The target is a DUF6915 domain-containing protein.

Target sequence: MAQSWKHAEASARHFGGVPEDYIAIHEWIDQFKNVVGDVTHRQYLHHSSGPWMAQEVFGRTIRNSAGKQIVVRDIAENHITEDLGWIPSPADWSACLTCKVWMGGKRNKFIGREELLKSSLPHPNKSRKEVE

Starting minibinder sequence: MSKEEEVVWLLQTFALALLIQAKRPQKGGGEVSKEEMDKIIDKASDIAFEHLEKLIEEGIDLDENLQEIFSDIKKFVDENIDKILNN

Folding the sequences together gives this model.
Amino acid sequence: MAQSWKHAEASARHFGGVPEDYIAIHEWIDQFKNVVGDVTHRQYLHHSSGPWMAQEVFGRTIRNSAGKQIVVRDIAENHITEDLGWIPSPADWSACLTCKVWMGGKRNKFIGREELLKSSLPHPNKSRKEVE
Amino acid sequence: MSKEEEVVWLLQTFALALLIQAKRPQKGGGEVSKEEMDKIIDKASDIAFEHLEKLIEEGIDLDENLQEIFSDIKKFVDENIDKILNN
């Protein structure tokens, strides 16, 4: 049984209904597992913006099979808390990945932020120093 | 990390998440090749930068409007998904 299913079971225990009510949301939060292949996949969606992204995809609420309206952000926040014990910011992930060898000691290709800003932002109208 | 760097990364991540969801196997069962995944990643980055350019030109404060920016990207991807995935 996939790890996302365990989160769906937890959602059913917490919010009512059945795991099938929640599994799509949990699979969405875990989708980068298929791109990265280790626990660092969580850097992409297991953060404070991830639940808000989930609401853009699934709507603000869902109605479970017991007829109850459940806020999608609450489902997503529970997923992150179940995995991490807290909800980090994107900046918390960035600081961790830079400083921690146990996280694989490498940055994923997709988050080459410094390279993107130095080489390819089409029209930076401000100096980096002036913005900071 | 600067606020702009964080916003770019969030836009790239959100766009990529939308494209992965849309690309998941369909009837007829295509596997996403490594080359196709790389193309989707590049397209997500292009979407993020092009959207950021428009917002800067319009003078929109990125931090204060992040949720609306996510909504705008979702709408763009939904309206253009066939072109994005098949070009």

None of these binders has been made or tested; every structure and every effect on binding is a computed prediction.

Round 1 takes the starting design as the current lead and changes serine 2 to asparagine and lysine 74 to asparagine. Ser2 has no lasting contact, while Lys74, on the binder's third helix, rests against the target's Val57. Does the pair improve binding, or is it a liability?

Prediction: A large liability. The binder repositions, and Asn74 hydrogen-bonds to the backbone of target Glu56 but leaves Val57. Losing lysine's long hydrocarbon stem may hurt, though Asn2 could share the blame.

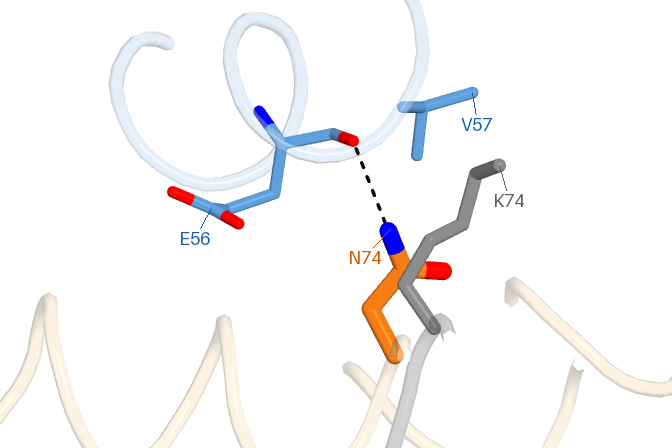
Lysine 74 to asparagine near target Glu56 and Val57, with the old side chain gray, the new one orange and target residues blue. Throughout, dashed lines are the polar contacts of just the one model drawn; the discussion ignores those that don't recur across predictions.

Round 2 changes methionine 1 to alanine and glutamate 6 to lysine. Met1 touches the target's Arg113, and Glu6, on the first helix, meets its Pro90. Would this be a gain or a loss for binding?

Prediction: A heavy loss. The binder cannot be placed reliably, so its contacts are unknown. Removing methionine's bulk or reversing the charge could each be responsible.

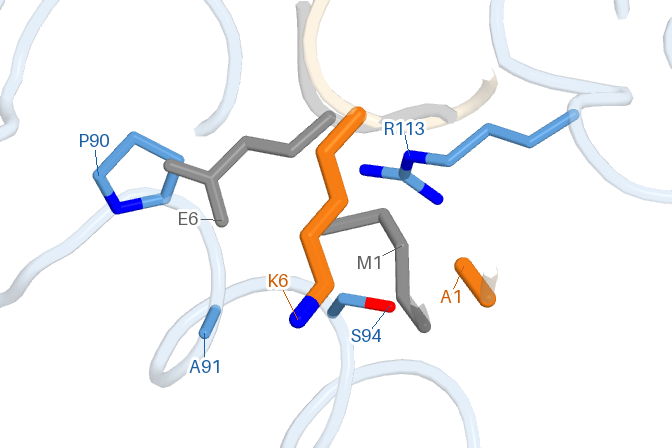
Methionine 1 to alanine and glutamate 6 to lysine, overlaid on the earlier pose near target Pro90 and Arg113.

Round 3 changes glutamate 6 to tyrosine and isoleucine 20 to leucine. These first-helix residues lie against the target's Pro90 and Phe32, respectively. Does the variant bind more tightly or more loosely than the current lead?

Prediction: More loosely. Tyr6 still reaches Pro90 as the binder moves, but Leu20 leaves Phe32 and only grazes target Gln31 and Val35. Leucine may offer that polar glutamine little in return.

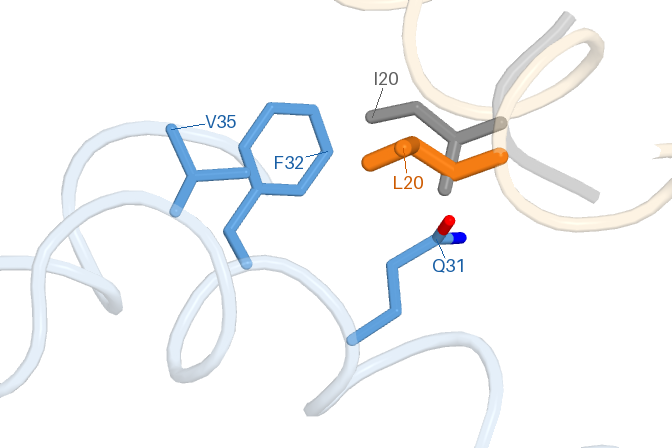
Isoleucine 20 to leucine, with target Gln31, Phe32 and Val35.

Round 4 changes glutamate 4 to arginine and phenylalanine 49 to glutamine. Glu4 has no regular partner; Phe49, on the second helix, leans on the target's Leu116. Do these substitutions help binding or hinder it?

Prediction: They hinder it. The binder sits differently, and neither new residue holds onto the target. Trading a hydrophobic ring for a polar amide plausibly costs the leucine contact.

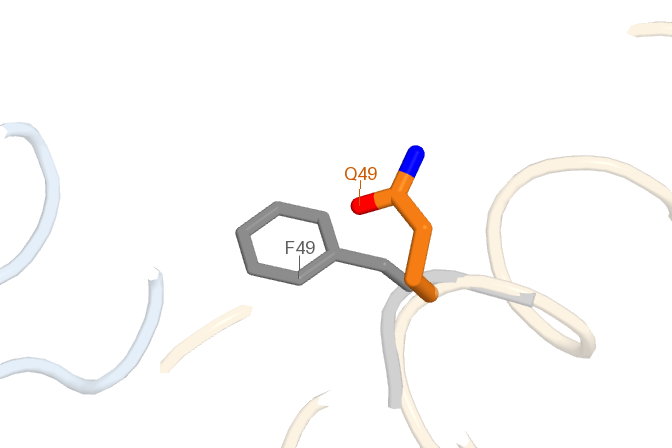
Phenylalanine 49 to glutamine, with the old binder overlaid on the new pose and no target residue close enough to draw.

Round 5 changes glutamate 53 to histidine and lysine 74 to arginine. Glu53 makes no persistent contact, and Lys74 lies against the target's Val57. Is this a gain or a loss?

Prediction: A loss. Arg74 hydrogen-bonds to the backbone of target Glu56 and Val57, while binder Gln67 loses its bond to the backbone of target Trp52. As with asparagine, polar bonds replace a nonpolar contact, possibly a poor trade, though His53 may also matter.

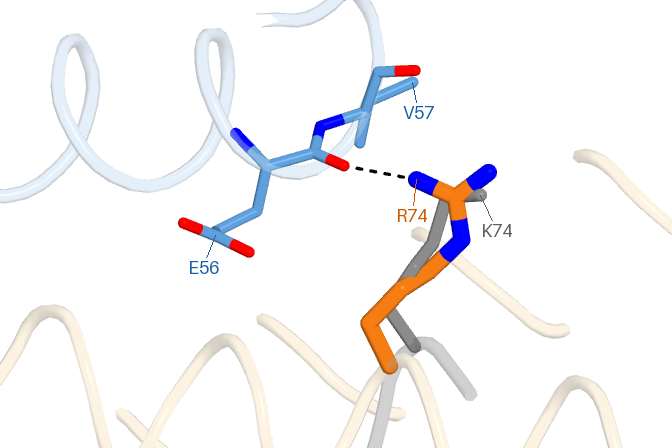
Lysine 74 to arginine, with target Glu56 and Val57.

Round 6 changes phenylalanine 14 to methionine and leucine 52 to isoleucine. Phe14, on the first helix, sits against the target's Met53 and Glu56; Leu52, on the second, just brushes its Leu121. Is binding tighter or looser?

Prediction: Looser. Met14 keeps the same neighbors, but Ile52 loses touch, the binder moves, and its Gln67 and Ser71 give up hydrogen bonds to target Trp52 and Glu56. A flexible chain may brace this patch less well than a ring.

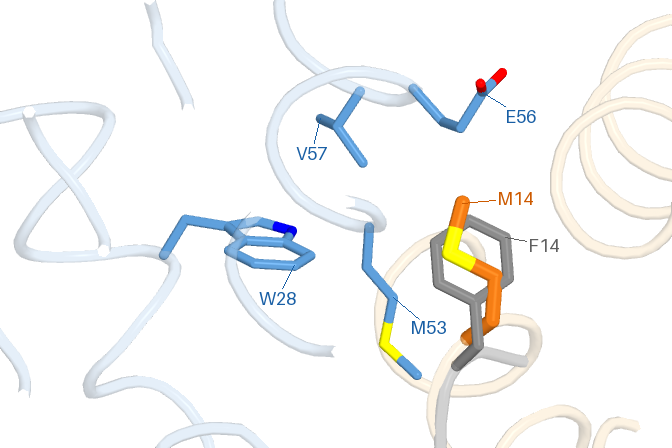
Phenylalanine 14 to methionine, with target Trp28, Met53, Glu56 and Val57.

Round 7 changes methionine 1 to leucine and glutamate 5 to aspartate. Met1 contacts the target's Arg113, and Glu5 skims its Arg113 and Leu117. Is this an improvement or a liability?

Prediction: A serious liability. In the altered pose, Leu1 lies against target Ser94 and Asp5 has no steady partner. The shorter acid may fall short of the arginine, but the contacts hardly explain so large a drop.

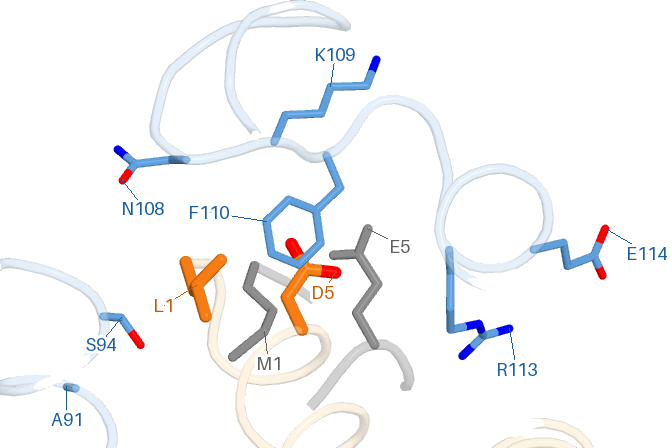
Methionine 1 to leucine and glutamate 5 to aspartate, with target residues including Ser94 and Arg113.

Round 8 changes phenylalanine 49 to leucine and leucine 66 to phenylalanine. Phe49 meets the target's Leu116, and Leu66, on the third helix, lightly touches its Ser49. Would binding gain or lose?

Prediction: It loses. The binder resettles with Leu49 against target Lys109, while Phe66 still only grazes Ser49. Both glutamine and leucine at binder position 49 give up Leu116, suggesting that hydrophobicity alone may not replace the ring.

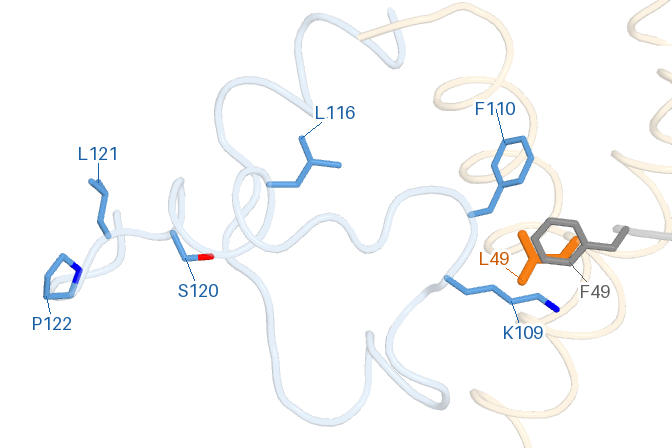
Phenylalanine 49 to leucine, with target residues including Lys109 and Leu116.

Round 9 changes serine 2 to leucine and tryptophan 9 to tyrosine. Ser2 has no fixed partner, whereas Trp9, on the first helix, nestles among the target's Gln43, Tyr44, His47 and Ile111. Does this variant hold more tightly or more loosely?

Prediction: Far more loosely. Tyr9 hydrogen-bonds to the backbone of target Gln43 and touches Tyr44 and Leu97. Leu2 brushes target Pro90 and Ala91, while binder Glu6 slides from Pro90 to Ala91. Either the new hydroxyl or the bulkier Leu2 could be pushing the helix out of place.

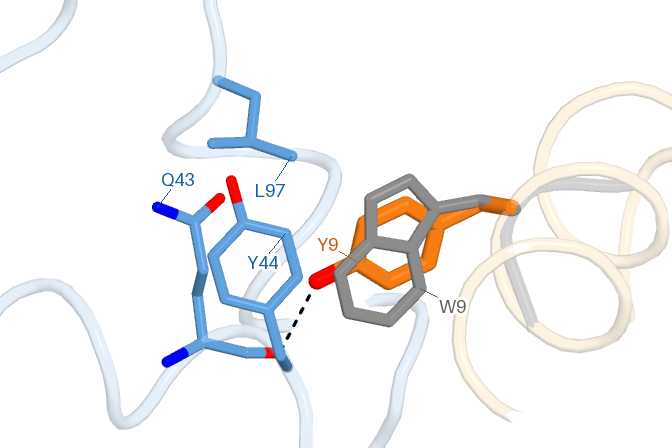
Tryptophan 9 to tyrosine, with the old binder overlaid on the new pose, near target Gln43, Tyr44 and Leu97.

Round 10 changes phenylalanine 14 to tryptophan and leucine 52 to alanine. Phe14 contacts the target's Met53 and Glu56, and Leu52 only just reaches its Leu121. Does this improve binding or harm it?

Prediction: It harms it badly, and no trustworthy pose emerges. Tryptophan may be too large for a site that suits phenylalanine, or alanine may weaken the binder's own core.

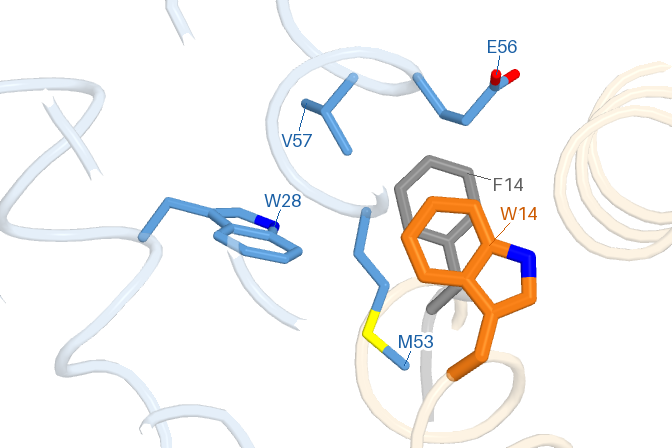
Phenylalanine 14 to tryptophan, with target Trp28, Met53, Glu56 and Val57.

Round 11 changes glutamate 6 to aspartate and leucine 52 to proline. Glu6 rests on the target's Pro90, and Leu52 has its faint contact with Leu121. A gain or a loss?

Prediction: A large loss, again with the binder's placement uncertain. Proline cannot donate a backbone hydrogen bond and may disrupt the second helix, so we cannot single out the shorter acid.

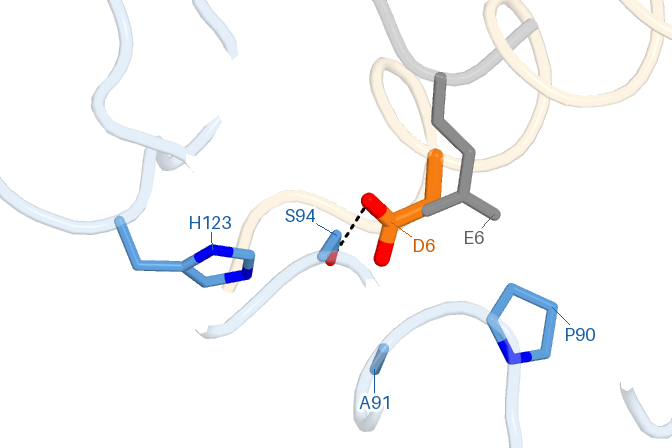
Glutamate 6 to aspartate, with target Pro90, Ala91, Ser94 and His123.

Round 12 changes tryptophan 9 to phenylalanine and isoleucine 20 to glutamine. Trp9 touches the target's Gln43, Tyr44, His47 and Ile111, and Ile20 touches its Phe32. Is binding tighter or looser than the current lead's?

Prediction: Tighter, and this variant becomes the current lead. Phe9 keeps only Tyr44, while Gln20 hydrogen-bonds to the side chain and backbone of target Gln31. Binder Phe14 also reaches target Val57, and binder Gln21 bonds to Trp28, but both contacts appear in losing variants too. An amide probably suits Gln31 better than a hydrocarbon does, although Phe9 may share the credit.

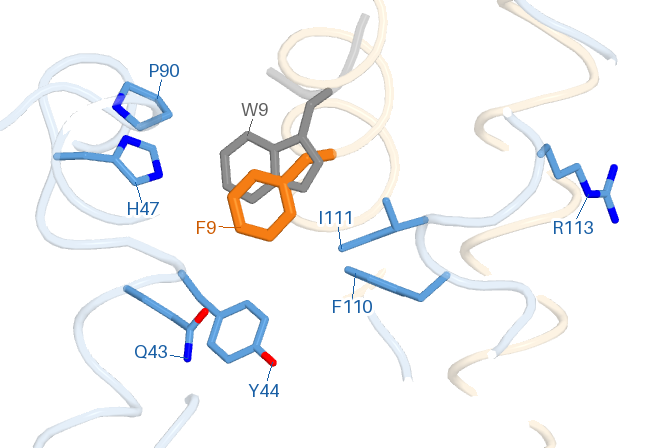
Tryptophan 9 to phenylalanine, with target residues including Gln43, Tyr44, His47 and Ile111.

Round 13, building on Phe9 and Gln20, changes glutamate 6 to lysine and glutamate 53 to lysine. Glu6 still meets the target's Pro90, and Glu53 has no lasting contact. Are these substitutions an improvement or a liability?

Prediction: A major liability. Lys6 keeps Pro90 and Lys53 finds no partner as the binder changes position. The contacts explain little; added positive charge may sit badly near the target's lysine- and arginine-rich tail.

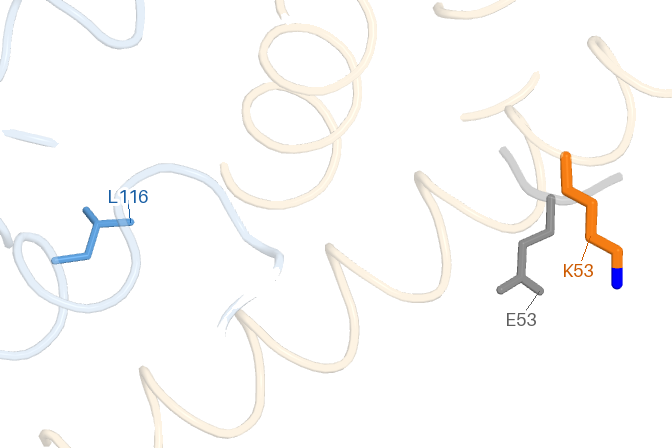
Glutamate 53 to lysine, with target Leu116.

Round 14 changes leucine 18 to tryptophan and leucine 62 to glutamine. Leu18, on the first helix, skims the target's Val57, while Leu62, in a loop, makes no regular contact. Would binding gain or lose?

Prediction: It loses heavily, with no dependable pose to inspect. Tryptophan might crowd the interface, or glutamine might remove hydrophobic support from the binder's fold.

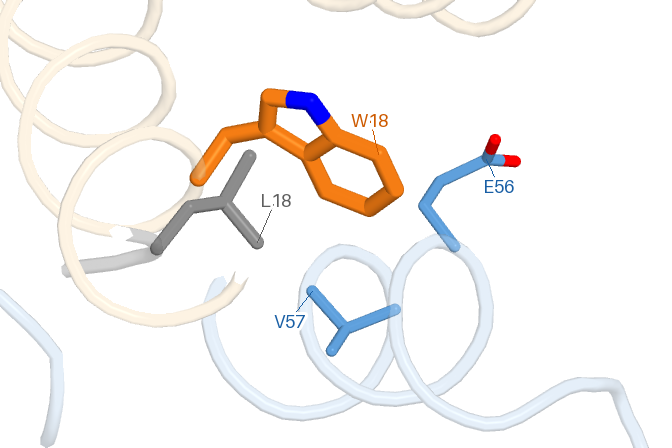
Leucine 18 to tryptophan, with target Glu56 and Val57.

Round 15 changes glutamine 21 to arginine and serine 71 to proline. Gln21, on the first helix, hydrogen-bonds to the target's Trp28, and Ser71, on the third, to its Glu56. Does the variant bind more tightly or more loosely?

Prediction: More tightly, so both substitutions join the current lead. Arg21 lies along target Val57 and Phe58, and Pro71 rests against Glu56. As the binder adjusts, its Thr13 reaches target Leu45, its Gln67 exchanges Glu56 for a hydrogen bond to Ser49, and its Lys74 leaves Val57. Arginine's long stem may cover the hydrophobic patch well, and proline may reshape the third helix usefully, but their effects cannot be separated.

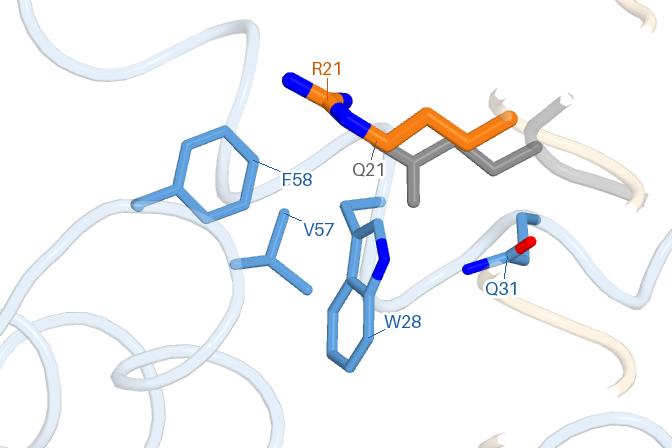
Glutamine 21 to arginine, with target Trp28, Gln31, Val57 and Phe58.

Round 16 changes phenylalanine 14 to methionine and glutamine 20 to phenylalanine. Phe14 now contacts the target's Met53, Glu56 and Val57, while Gln20 hydrogen-bonds to its Gln31 and Asn34. Does this improve binding, or is it a liability?

Prediction: A severe liability. Met14 retains only Met53, and Phe20 touches target Val35 but cannot make glutamine's hydrogen bonds. The binder moves, and its Leu10 comes away from target Pro90. This fits a preference for phenylalanine at 14 and a polar amide at 20.

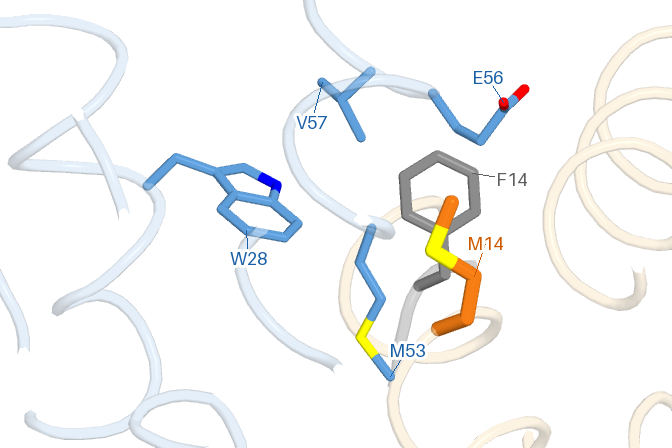
Phenylalanine 14 to methionine, with target Trp28, Met53, Glu56 and Val57.

The best design overall comes from round 15. It carries tryptophan 9 to phenylalanine, isoleucine 20 to glutamine, glutamine 21 to arginine and serine 71 to proline. Its interface is modelled with confidence, and it is predicted to bind far better than the start.

Final sequence: MSKEEEVVFLLQTFALALLQRAKRPQKGGGEVSKEEMDKIIDKASDIAFEHLEKLIEEGIDLDENLQEIFPDIKKFVDENIDKILNN

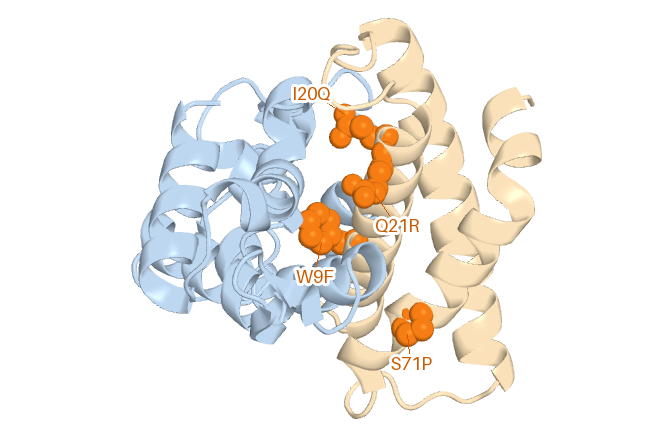
The whole final complex, with the target pale blue, the binder pale orange and the substituted side chains as orange spheres.

What, then, does this target want? The predictions favor a largely nonpolar face on the binder's first helix. Phe9 meets target Tyr44; Leu10 meets Ser49, Met53 and Pro90; Thr13, Leu16 and Ala17 gather around Phe32; and Phe14 covers Met53, Glu56 and Val57. Further along, they favor an amide at binder position 20 to bond with target Gln31 and Asn34, and a long side chain at 21 to lie over Val57 and Phe58.

The other helices add support. Binder Met37 touches target Val35, and Ile41 touches Lys106 and Lys109. Binder Gln67 and Phe70 engage target Ser49 and Trp52, while Pro71 and Lys74 rest against Glu56.

Every substitution comes paired with another, so the cautions are provisional. The predictions favor keeping the binder's Glu6, Phe14, Phe49, Leu52 and Lys74, and avoiding hydrophobic replacements at 20 or extra positive charge at 6 and 53. Nor is a new hydrogen bond enough on its own: the variants that gain one at 9 or 74 are all predicted to bind more weakly.